The target was an RxLR effector protein from the plant pathogen Phytophthora parasitica, possibly a single domain of it. The site was a largely helical surface of nonpolar and aromatic side chains bordered by charged ones, and the binder was a nanobody. All structures and outcomes below came from computation; they are plausible but have not been checked by experiment.

Target sequence: MRKRSYVRQKQQILQEFVTKAEEYRLNKWLTNGETTYDVWTKLKLEDIPIDELNQFPAFKTYVKYAQQFDDDAYRNWRAYDHPQMVGNSEKEMSVKLWLWAEHKRPDEYVRMALGLER

Starting nanobody: EVQLVESGGGLVQPGGSLRLSCAASGSISLVVESAWYRQAPGKGRELVAGINFFGDTKYADSVKGRFTISRDNAKNTLYLQMNSLRPEDTAVYYCAFGAWELTDFRLKTYWGQGTLVTVSS

Co-folded model of the target and the binder:
């Protein structure tokens, strides 16, 4: 029992290090203006079938970044946003559409993000 | 127009099994979530099981371990395997798909008309 408790504590400390390193990388990408497609490409996700993506830690990193990117873009979308987040990969676009549905973004925001007029 | 058609409901004894199917008439391109709901007489509709875009599943506590949701992407068909059925599982079961319409990029929820499951001696 105490042996398993030590292992779980050690794994938790290691996970905290990985999480902080990941947060630093995500913040750096956002500050550098990397698009979600730039990160998709850097993480080499294009050739992974959609139904296998969830098995890859790199995809989990992408989703965290895409969420941060979208939260930033959504905050002032009525005042400042122009459509800039789509079009380079049908697979990535499908993932973004899923993300927008998951976060219940208004249809008007999604169409604007896609570069579509009313 | 996309319509969802459920099948597989019926009368079964306690402890029995049923497999529900839900097939879409027509093409659905971007299904982001699929689920089974049920509604017993005099009660509200409740989530039974869901499966998301990536295949992650969730279950109501009352059915966990007895029911299994699955999807056949080649057939665009959603399934619910119901084992160890109990009288309290008696309800009309509905399938639901949340999907983007690609012609106008509007998120829509499609509902089936329901299939009755009765668990009784």
């Amino acid at each position: 029992m105490r042996k398993r408790s030590y292992v779980r504590q050690k794994q938790q400390i290691l996970q905290e290090f990985v999480t902080k390193a990941e947060e630093y990388r995500l913040n750096k990408w956002l500050t550098n203006g990397e698009t979600t497609y730039d990160v998709w490409t850097k993480l080499k996700l294009e050739d992974i079938p959609i139904d296998e993506l969830n098995q890859f830690p790199a995809f989990k990193t992408y989703v965290k970044y895409a969420q941060q990117f979208d939260d930033d873009a959504y905050r002032n979308w009525r005042a400042y946003d122009h459509p800039q987040m789509v079009g380079n990969s049908e697979k990535e676009m499908s993932v973004k559409l899923w993300l927008w549905a998951e976060h219940k973004r208004p249809d008007e925001y999604v169409r604007m993000a896609l570069g579509l007029e009313r | 127009e996309v319509q969802l058609v459920e099948s597989g409901g019926g009368l079964v004894q306690p402890g029995g099994s049923l497999r529900l199917s839900c097939a879409a008439s027509g093409s659905i391109s971007l299904v982001v979530e699929s689920a089974w709901y049920r509604q017993a007489p005099g009660k509200g509709r409740e989530l039974v099981a869901g499966i998301n875009f990536f295949g992650d599943t969730k279950y109501a506590d009352s059915v966990k371990g007895r029911f299994t949701i699955s999807r056949d992407n080649a057939k665009n068909t959603l399934y619910l395997q119901m084992n160890s059925l109990r009288p309290e599982d008696t309800a009309v079961y509905y399938c639901a798909f949340g999907a983007w319409e690609l012609t106008d990029f509007r998120l829509k929820t499609y509902w089936g008309q329901g299939t009755l499951v009765t668990v009784s001696s």

Numbering ran sequentially along each chain, without an antibody scheme. Every edit was made to the nanobody, and each variant was compared with the baseline, the best design up to that point.

## Variant 1: F53L

The first edit shortened CDR2 residue F53, which lay against target I50, S94, V95 and W98. The variant was predicted to bind better and became the baseline. Leucine kept those contacts except V95, and binder F54 now reached target I50. The smaller side chain may have let its neighbor settle more fully.

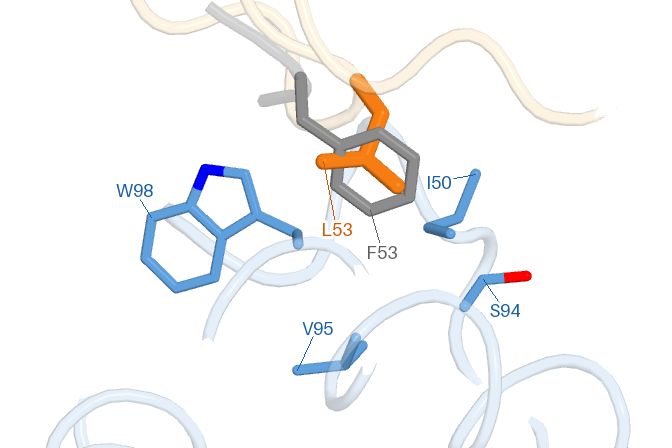
F53L beside target I50, S94, V95 and W98, with the old side chain gray, the new one orange and target residues blue. Each close-up shows one of several predicted models, with close polar atoms joined by dashes; some don't hold up in repeat predictions, and the text doesn't count them.

## Variant 2: T109D

T109D placed a negative charge at a CDR3 position that had no consistent contact with the target. It was predicted to be beneficial and was carried forward. Aspartate also stayed clear of the target, and binder L53 lost touch with target W98, so the contacts did not explain the gain.

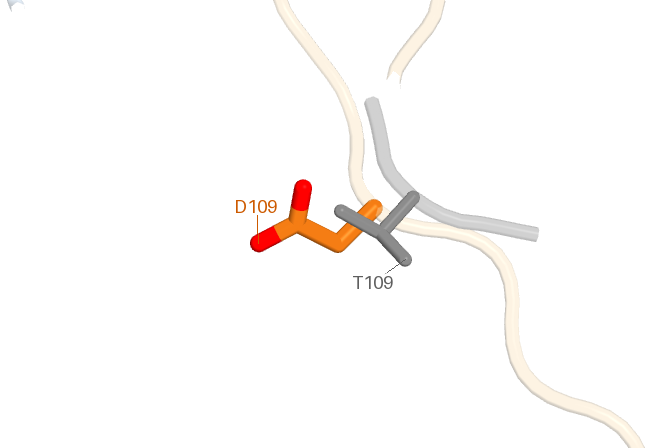
T109D, with no target residue near enough to draw.

## Variant 3: F54Q

In CDR2, F54 nestled among target I50, L53, N54, F59, V95 and W98, its backbone hydrogen-bonded to target N54. Replacing it with glutamine was predicted to be strongly deleterious. The model could not place this variant reliably, probably because a polar amide suited the mostly nonpolar pocket poorly.

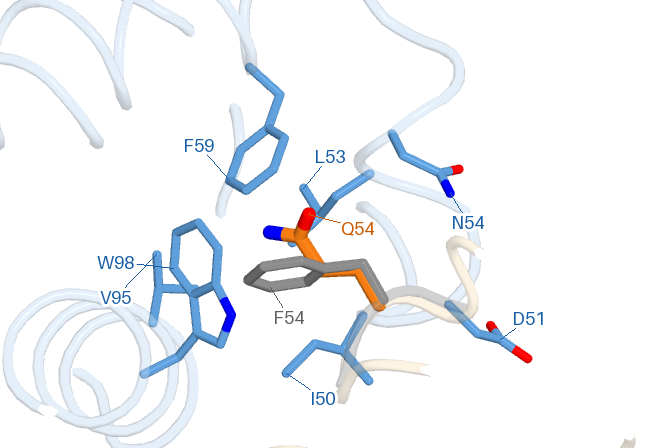
F54Q overlaid on the baseline pose, among target I50, L53, F59, V95 and W98.

## Variant 4: L107P

Proline replaced CDR3 residue L107, which touched target A101 and made a backbone hydrogen bond to target D107. The variant was predicted to bind far worse. Proline rested against target D107 without that bond, and binder W100 lost target A101, among other rearrangements. Its rigid ring and missing backbone NH probably disturbed the loop.

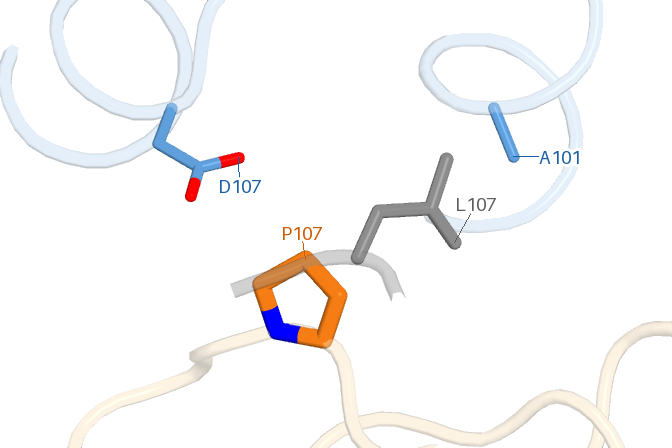
L107P near target A101 and D107.

## Variant 5: N52K

N52K put a long, positive side chain where CDR2 asparagine only grazed target W98. Much worse binding was predicted, and no dependable pose emerged. Lysine may have crowded the site, or asparagine may have helped shape the loop.

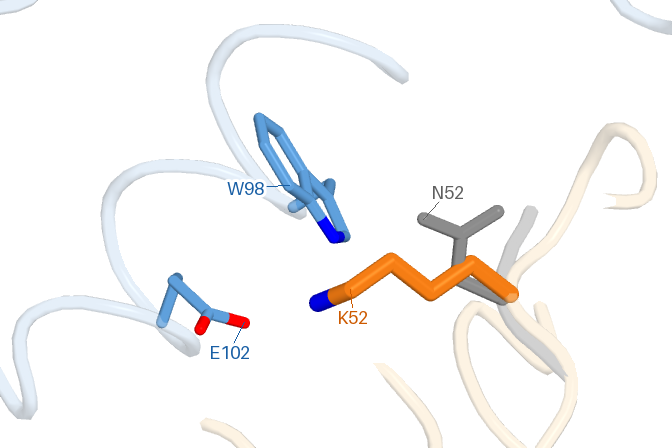
N52K overlaid on the baseline pose, near target W98 and E102.

## Variant 6: D56T

CDR2 residue D56 sat against target N54 and hydrogen-bonded to it. The edit to threonine was predicted to be highly deleterious, leaving the binding position uncertain. A shorter-reaching hydroxyl presumably could not stand in for the carboxylate.

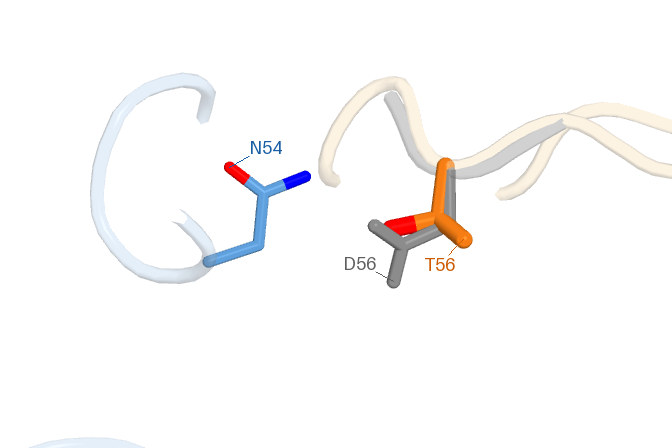
D56T overlaid on the baseline pose, beside target N54.

## Variant 7: F54L

F54L substituted an aliphatic side chain for the ring in the pocket around target F59, V95 and W98. This variant was predicted to bind much worse. Leucine lay instead against target Q67, W98 and L99, while binder L30 and D56 lost contacts with target S94 and N54, respectively. Nonpolar character alone apparently could not hold the original pose.

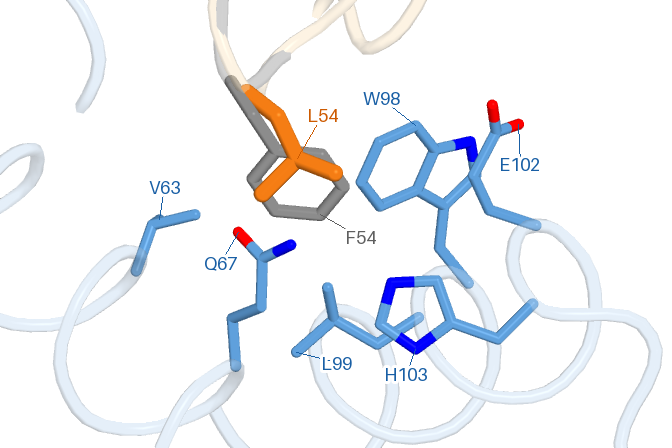
F54L with the baseline binder overlaid on the new pose, near target Q67, W98 and L99.

## Variant 8: L30P

CDR1 residue L30, which leaned on target S94 and L97, was changed to proline. The prediction was for far worse binding, with no trustworthy pose. Either lost nonpolar contact or a constrained backbone could have been responsible.

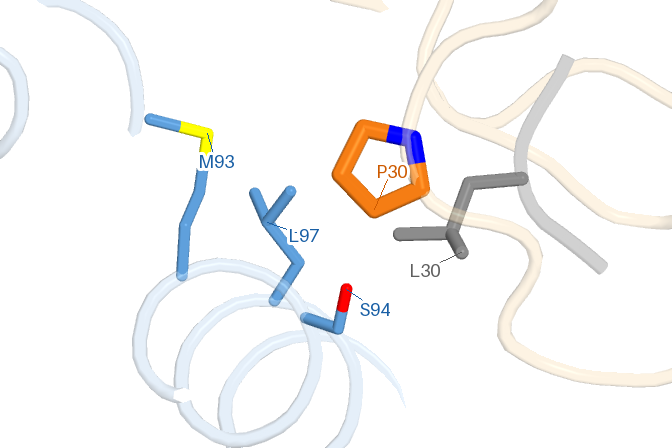
L30P near target M93, S94 and L97.

## Variant 9: G55N

G55N added a side chain to a CDR2 glycine that brushed target N54. It was predicted to be neutral and was not retained. Asparagine only skimmed target D51, and binder L53 regained target W98. The position seemed to have room for an amide but little use for it.

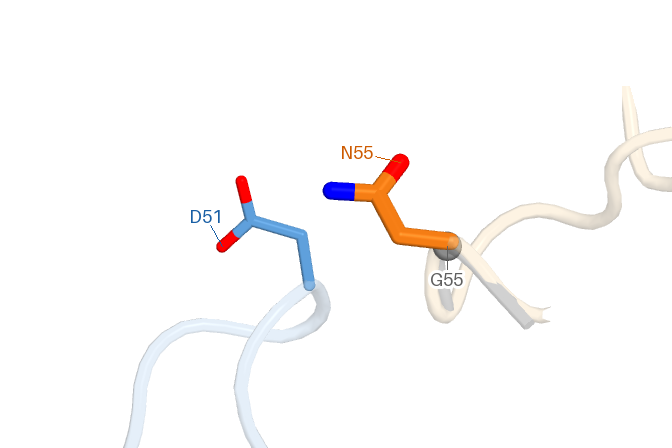
G55N beside target D51.

## Variant 10: R106N

R106N removed a CDR3 positive charge that lay close to the like charge of target R111. The variant was predicted to bind far worse. Asparagine made only marginal contact with target D107. Arginine's attraction to that acidic residue may have outweighed any repulsion from R111.

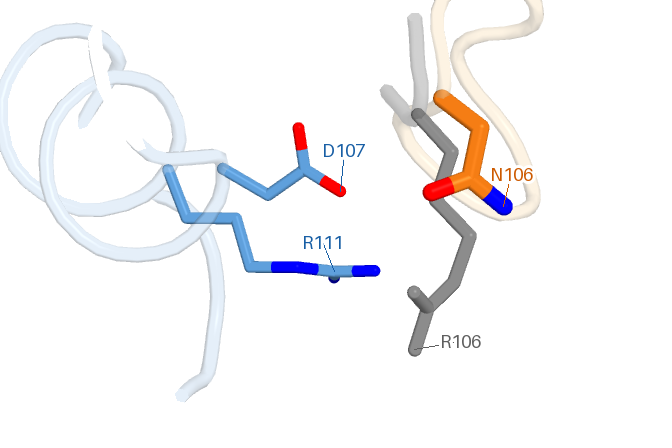
R106N near target D107 and R111.

## Variant 11: F54Y

F54Y added a hydroxyl to the ring enclosed by target I50, L53, F59, V95 and W98. The edit was predicted to be severely deleterious, and the model found no reliable pose. The pocket probably lacked space or a polar partner for the hydroxyl.

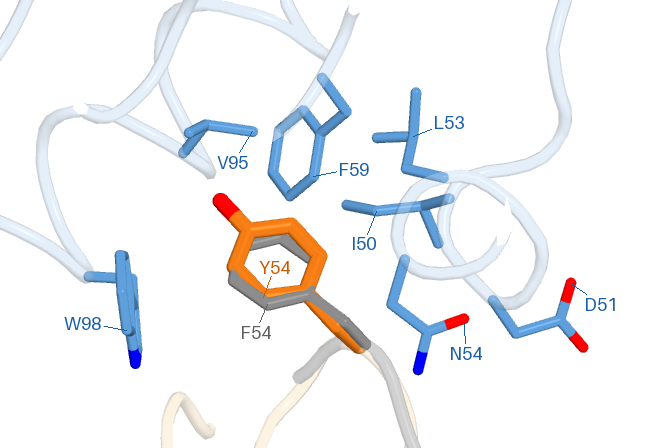
F54Y overlaid on the baseline pose, among target I50, L53, F59, V95 and W98.

## Variant 12: K58D

K58D reversed the charge of a CDR2 residue with no lasting target contact. Better binding was predicted, and the variant became the baseline. The pose shifted and binder L53 touched target W98 again, although aspartate formed no persistent contact itself. A negative charge plausibly suited nearby target K3 and R4 better than lysine had.

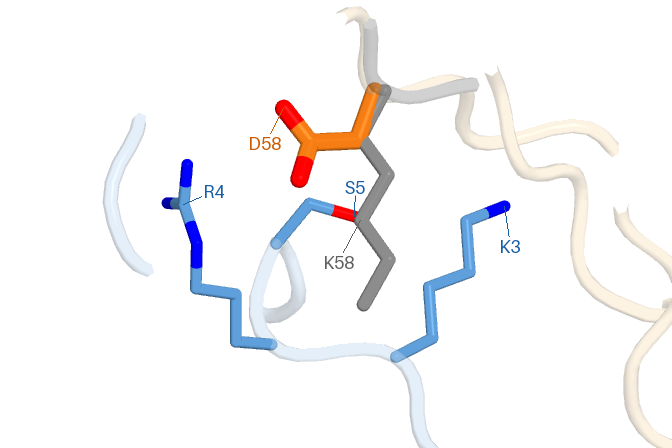
K58D near target K3, R4 and S5.

## Variant 13: F97L

Leucine replaced binder F97, a CDR3 residue that did not regularly touch the target. The variant was predicted to bind about equally well, so the baseline stood. Leucine grazed target V7, and binder R106 came to rest against target D107. The ring seemed to contribute little to the interface.

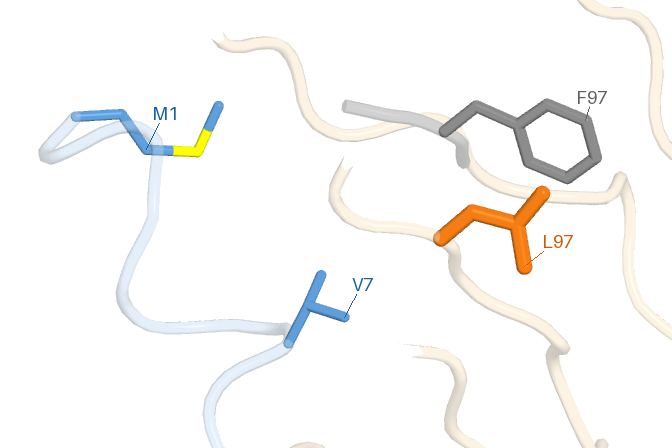
F97L near target M1 and V7.

## Variant 14: N52S

N52S shortened the CDR2 asparagine at the edge of target W98. It was predicted to be strongly deleterious, although serine hydrogen-bonded to target Q11. Since both a larger and a smaller replacement fared poorly, asparagine may have supported the loop's shape; its faint target contact did not explain the loss.

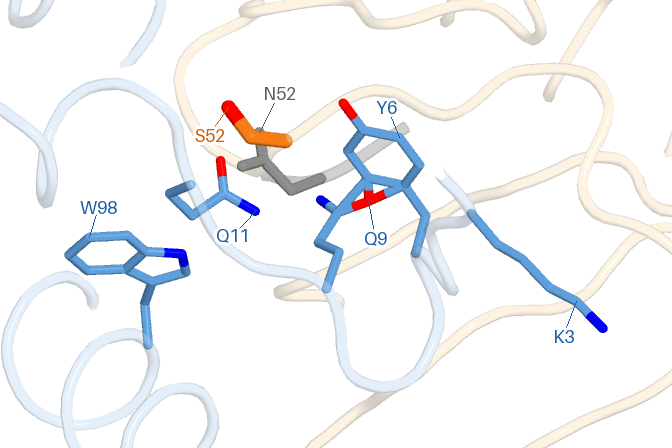
N52S near target Q9, Q11 and W98.

## Variant 15: F54M

Methionine took the place of binder F54 in the pocket lined by target I50, F59 and W98. The variant was predicted to bind far worse and could not be positioned with confidence. A flexible chain probably could not reproduce the ring's broad, flat surface.

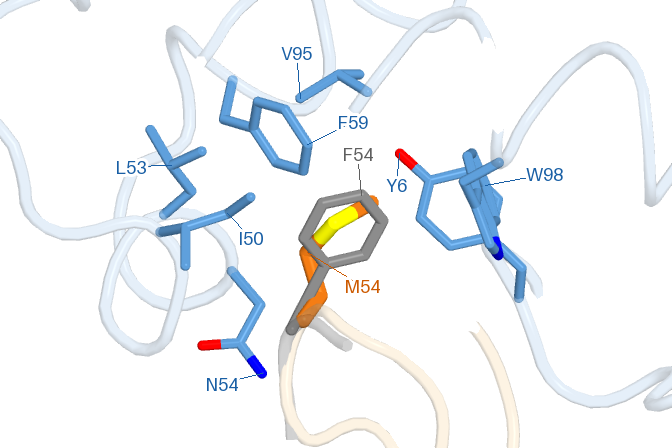
F54M overlaid on the baseline pose, among target I50, L53, F59, V95 and W98.

## Variant 16: F54Y

F54Y was tested again, now alongside K58D, with the original ring still seated against target F59, V95 and W98. Once more, much worse binding was predicted and the pose was unresolved. The shifted baseline apparently accommodated the hydroxyl no better.

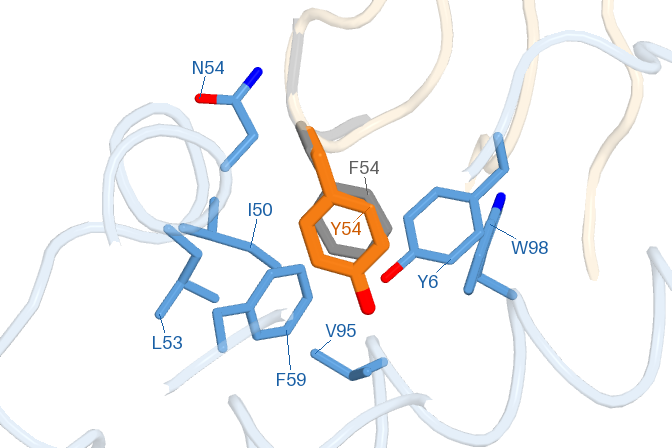
F54Y overlaid on the baseline pose, among target Y6, I50, F59, V95 and W98.

## Variant 17: D104K

D104K reversed the charge of a CDR3 residue whose backbone hydrogen-bonded to target R111. The variant was predicted to bind worse. Lysine lost that bond and only brushed R111, while binder F105 gave up target L97 and met R111 instead. Added positive charge near the arginine may have displaced the loop.

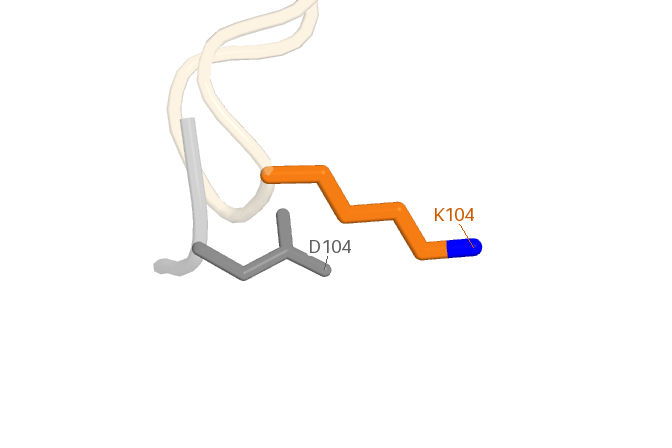
D104K, with no target residue near enough to draw.

## Variant 18: F54S

F54S put a small polar group in place of the ring that contacted target I50, L53, F59, V95 and W98. The edit was predicted to be highly deleterious, and no credible pose was obtained. Serine would likely have left the pocket mostly empty.

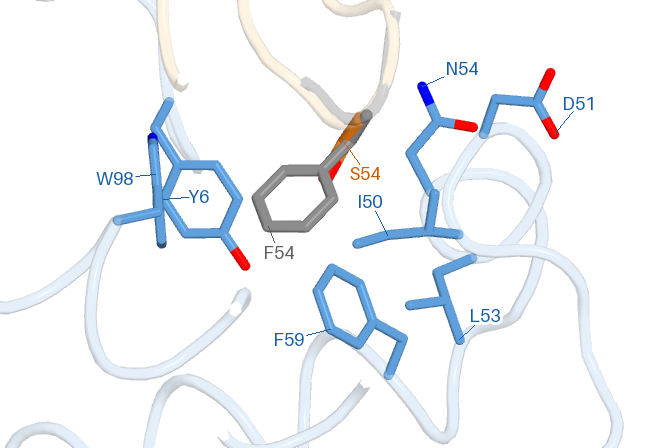
F54S overlaid on the baseline pose, among target I50, L53, F59 and W98.

## Variant 19: F54I

F54I introduced a branched aliphatic side chain where the ring met target F59, V95 and W98. Far worse binding was predicted, with the nanobody's placement in doubt. Like leucine and methionine, isoleucine presumably lacked the shape to fill the pocket.

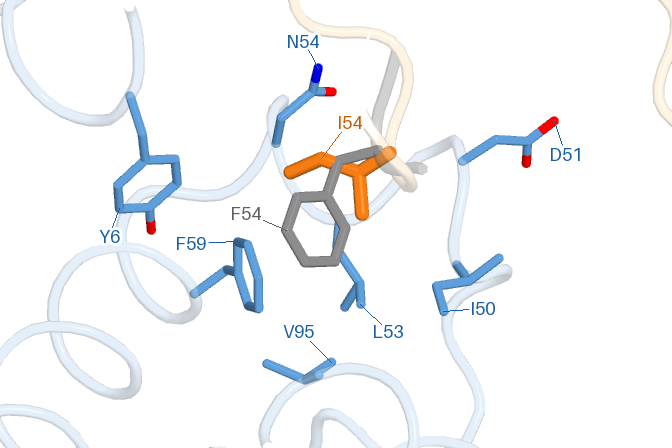
F54I overlaid on the baseline pose, among target I50, L53, F59 and V95.

## Final design and site preferences

The best design was variant 12, carrying F53L+K58D+T109D. It was predicted to bind far better than the starting nanobody, and its interface was modelled with confidence.

Final nanobody: EVQLVESGGGLVQPGGSLRLSCAASGSISLVVESAWYRQAPGKGRELVAGINLFGDTDYADSVKGRFTISRDNAKNTLYLQMNSLRPEDTAVYYCAFGAWELTDFRLKDYWGQGTLVTVSS

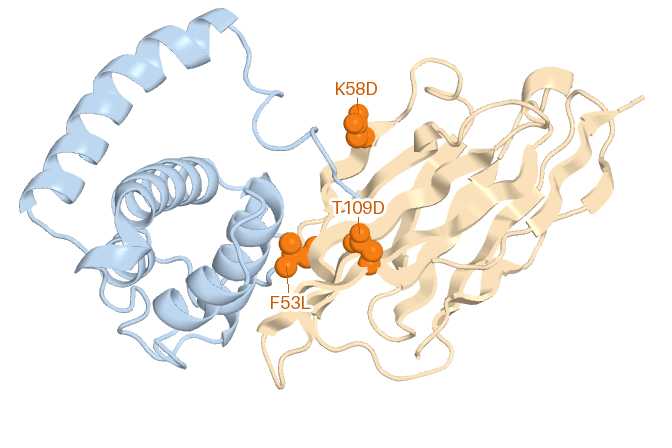
The final complex, with the target pale blue, the binder pale orange and the edited side chains as orange spheres.

The predictions favored phenylalanine at binder position 54, in the pocket of target I50, L53, F59, V95 and W98, over every replacement tried, even tyrosine. Around it, they favored leucine at 53, asparagine at 52 and an aspartate at 56 that hydrogen-bonded to target N54.

Binder L30, W100, F105 and L107 covered the adjoining surface, including target L97, A101, V110 and L114. The large nonpolar side chains at 100 and 105 were never varied, and 30 and 107 were tested only with proline. Binder R106 formed a salt bridge with target D107 in the final model, and the backbone of binder D104 bonded to target R111.

Outside the direct contacts, the predictions favored aspartate at binder 58 and 109 and tolerated the edits at 55 and 97. They argued against proline at 30 or 107, lysine at 104, trading the arginine at 106 for asparagine and, most consistently, altering the ring at 54.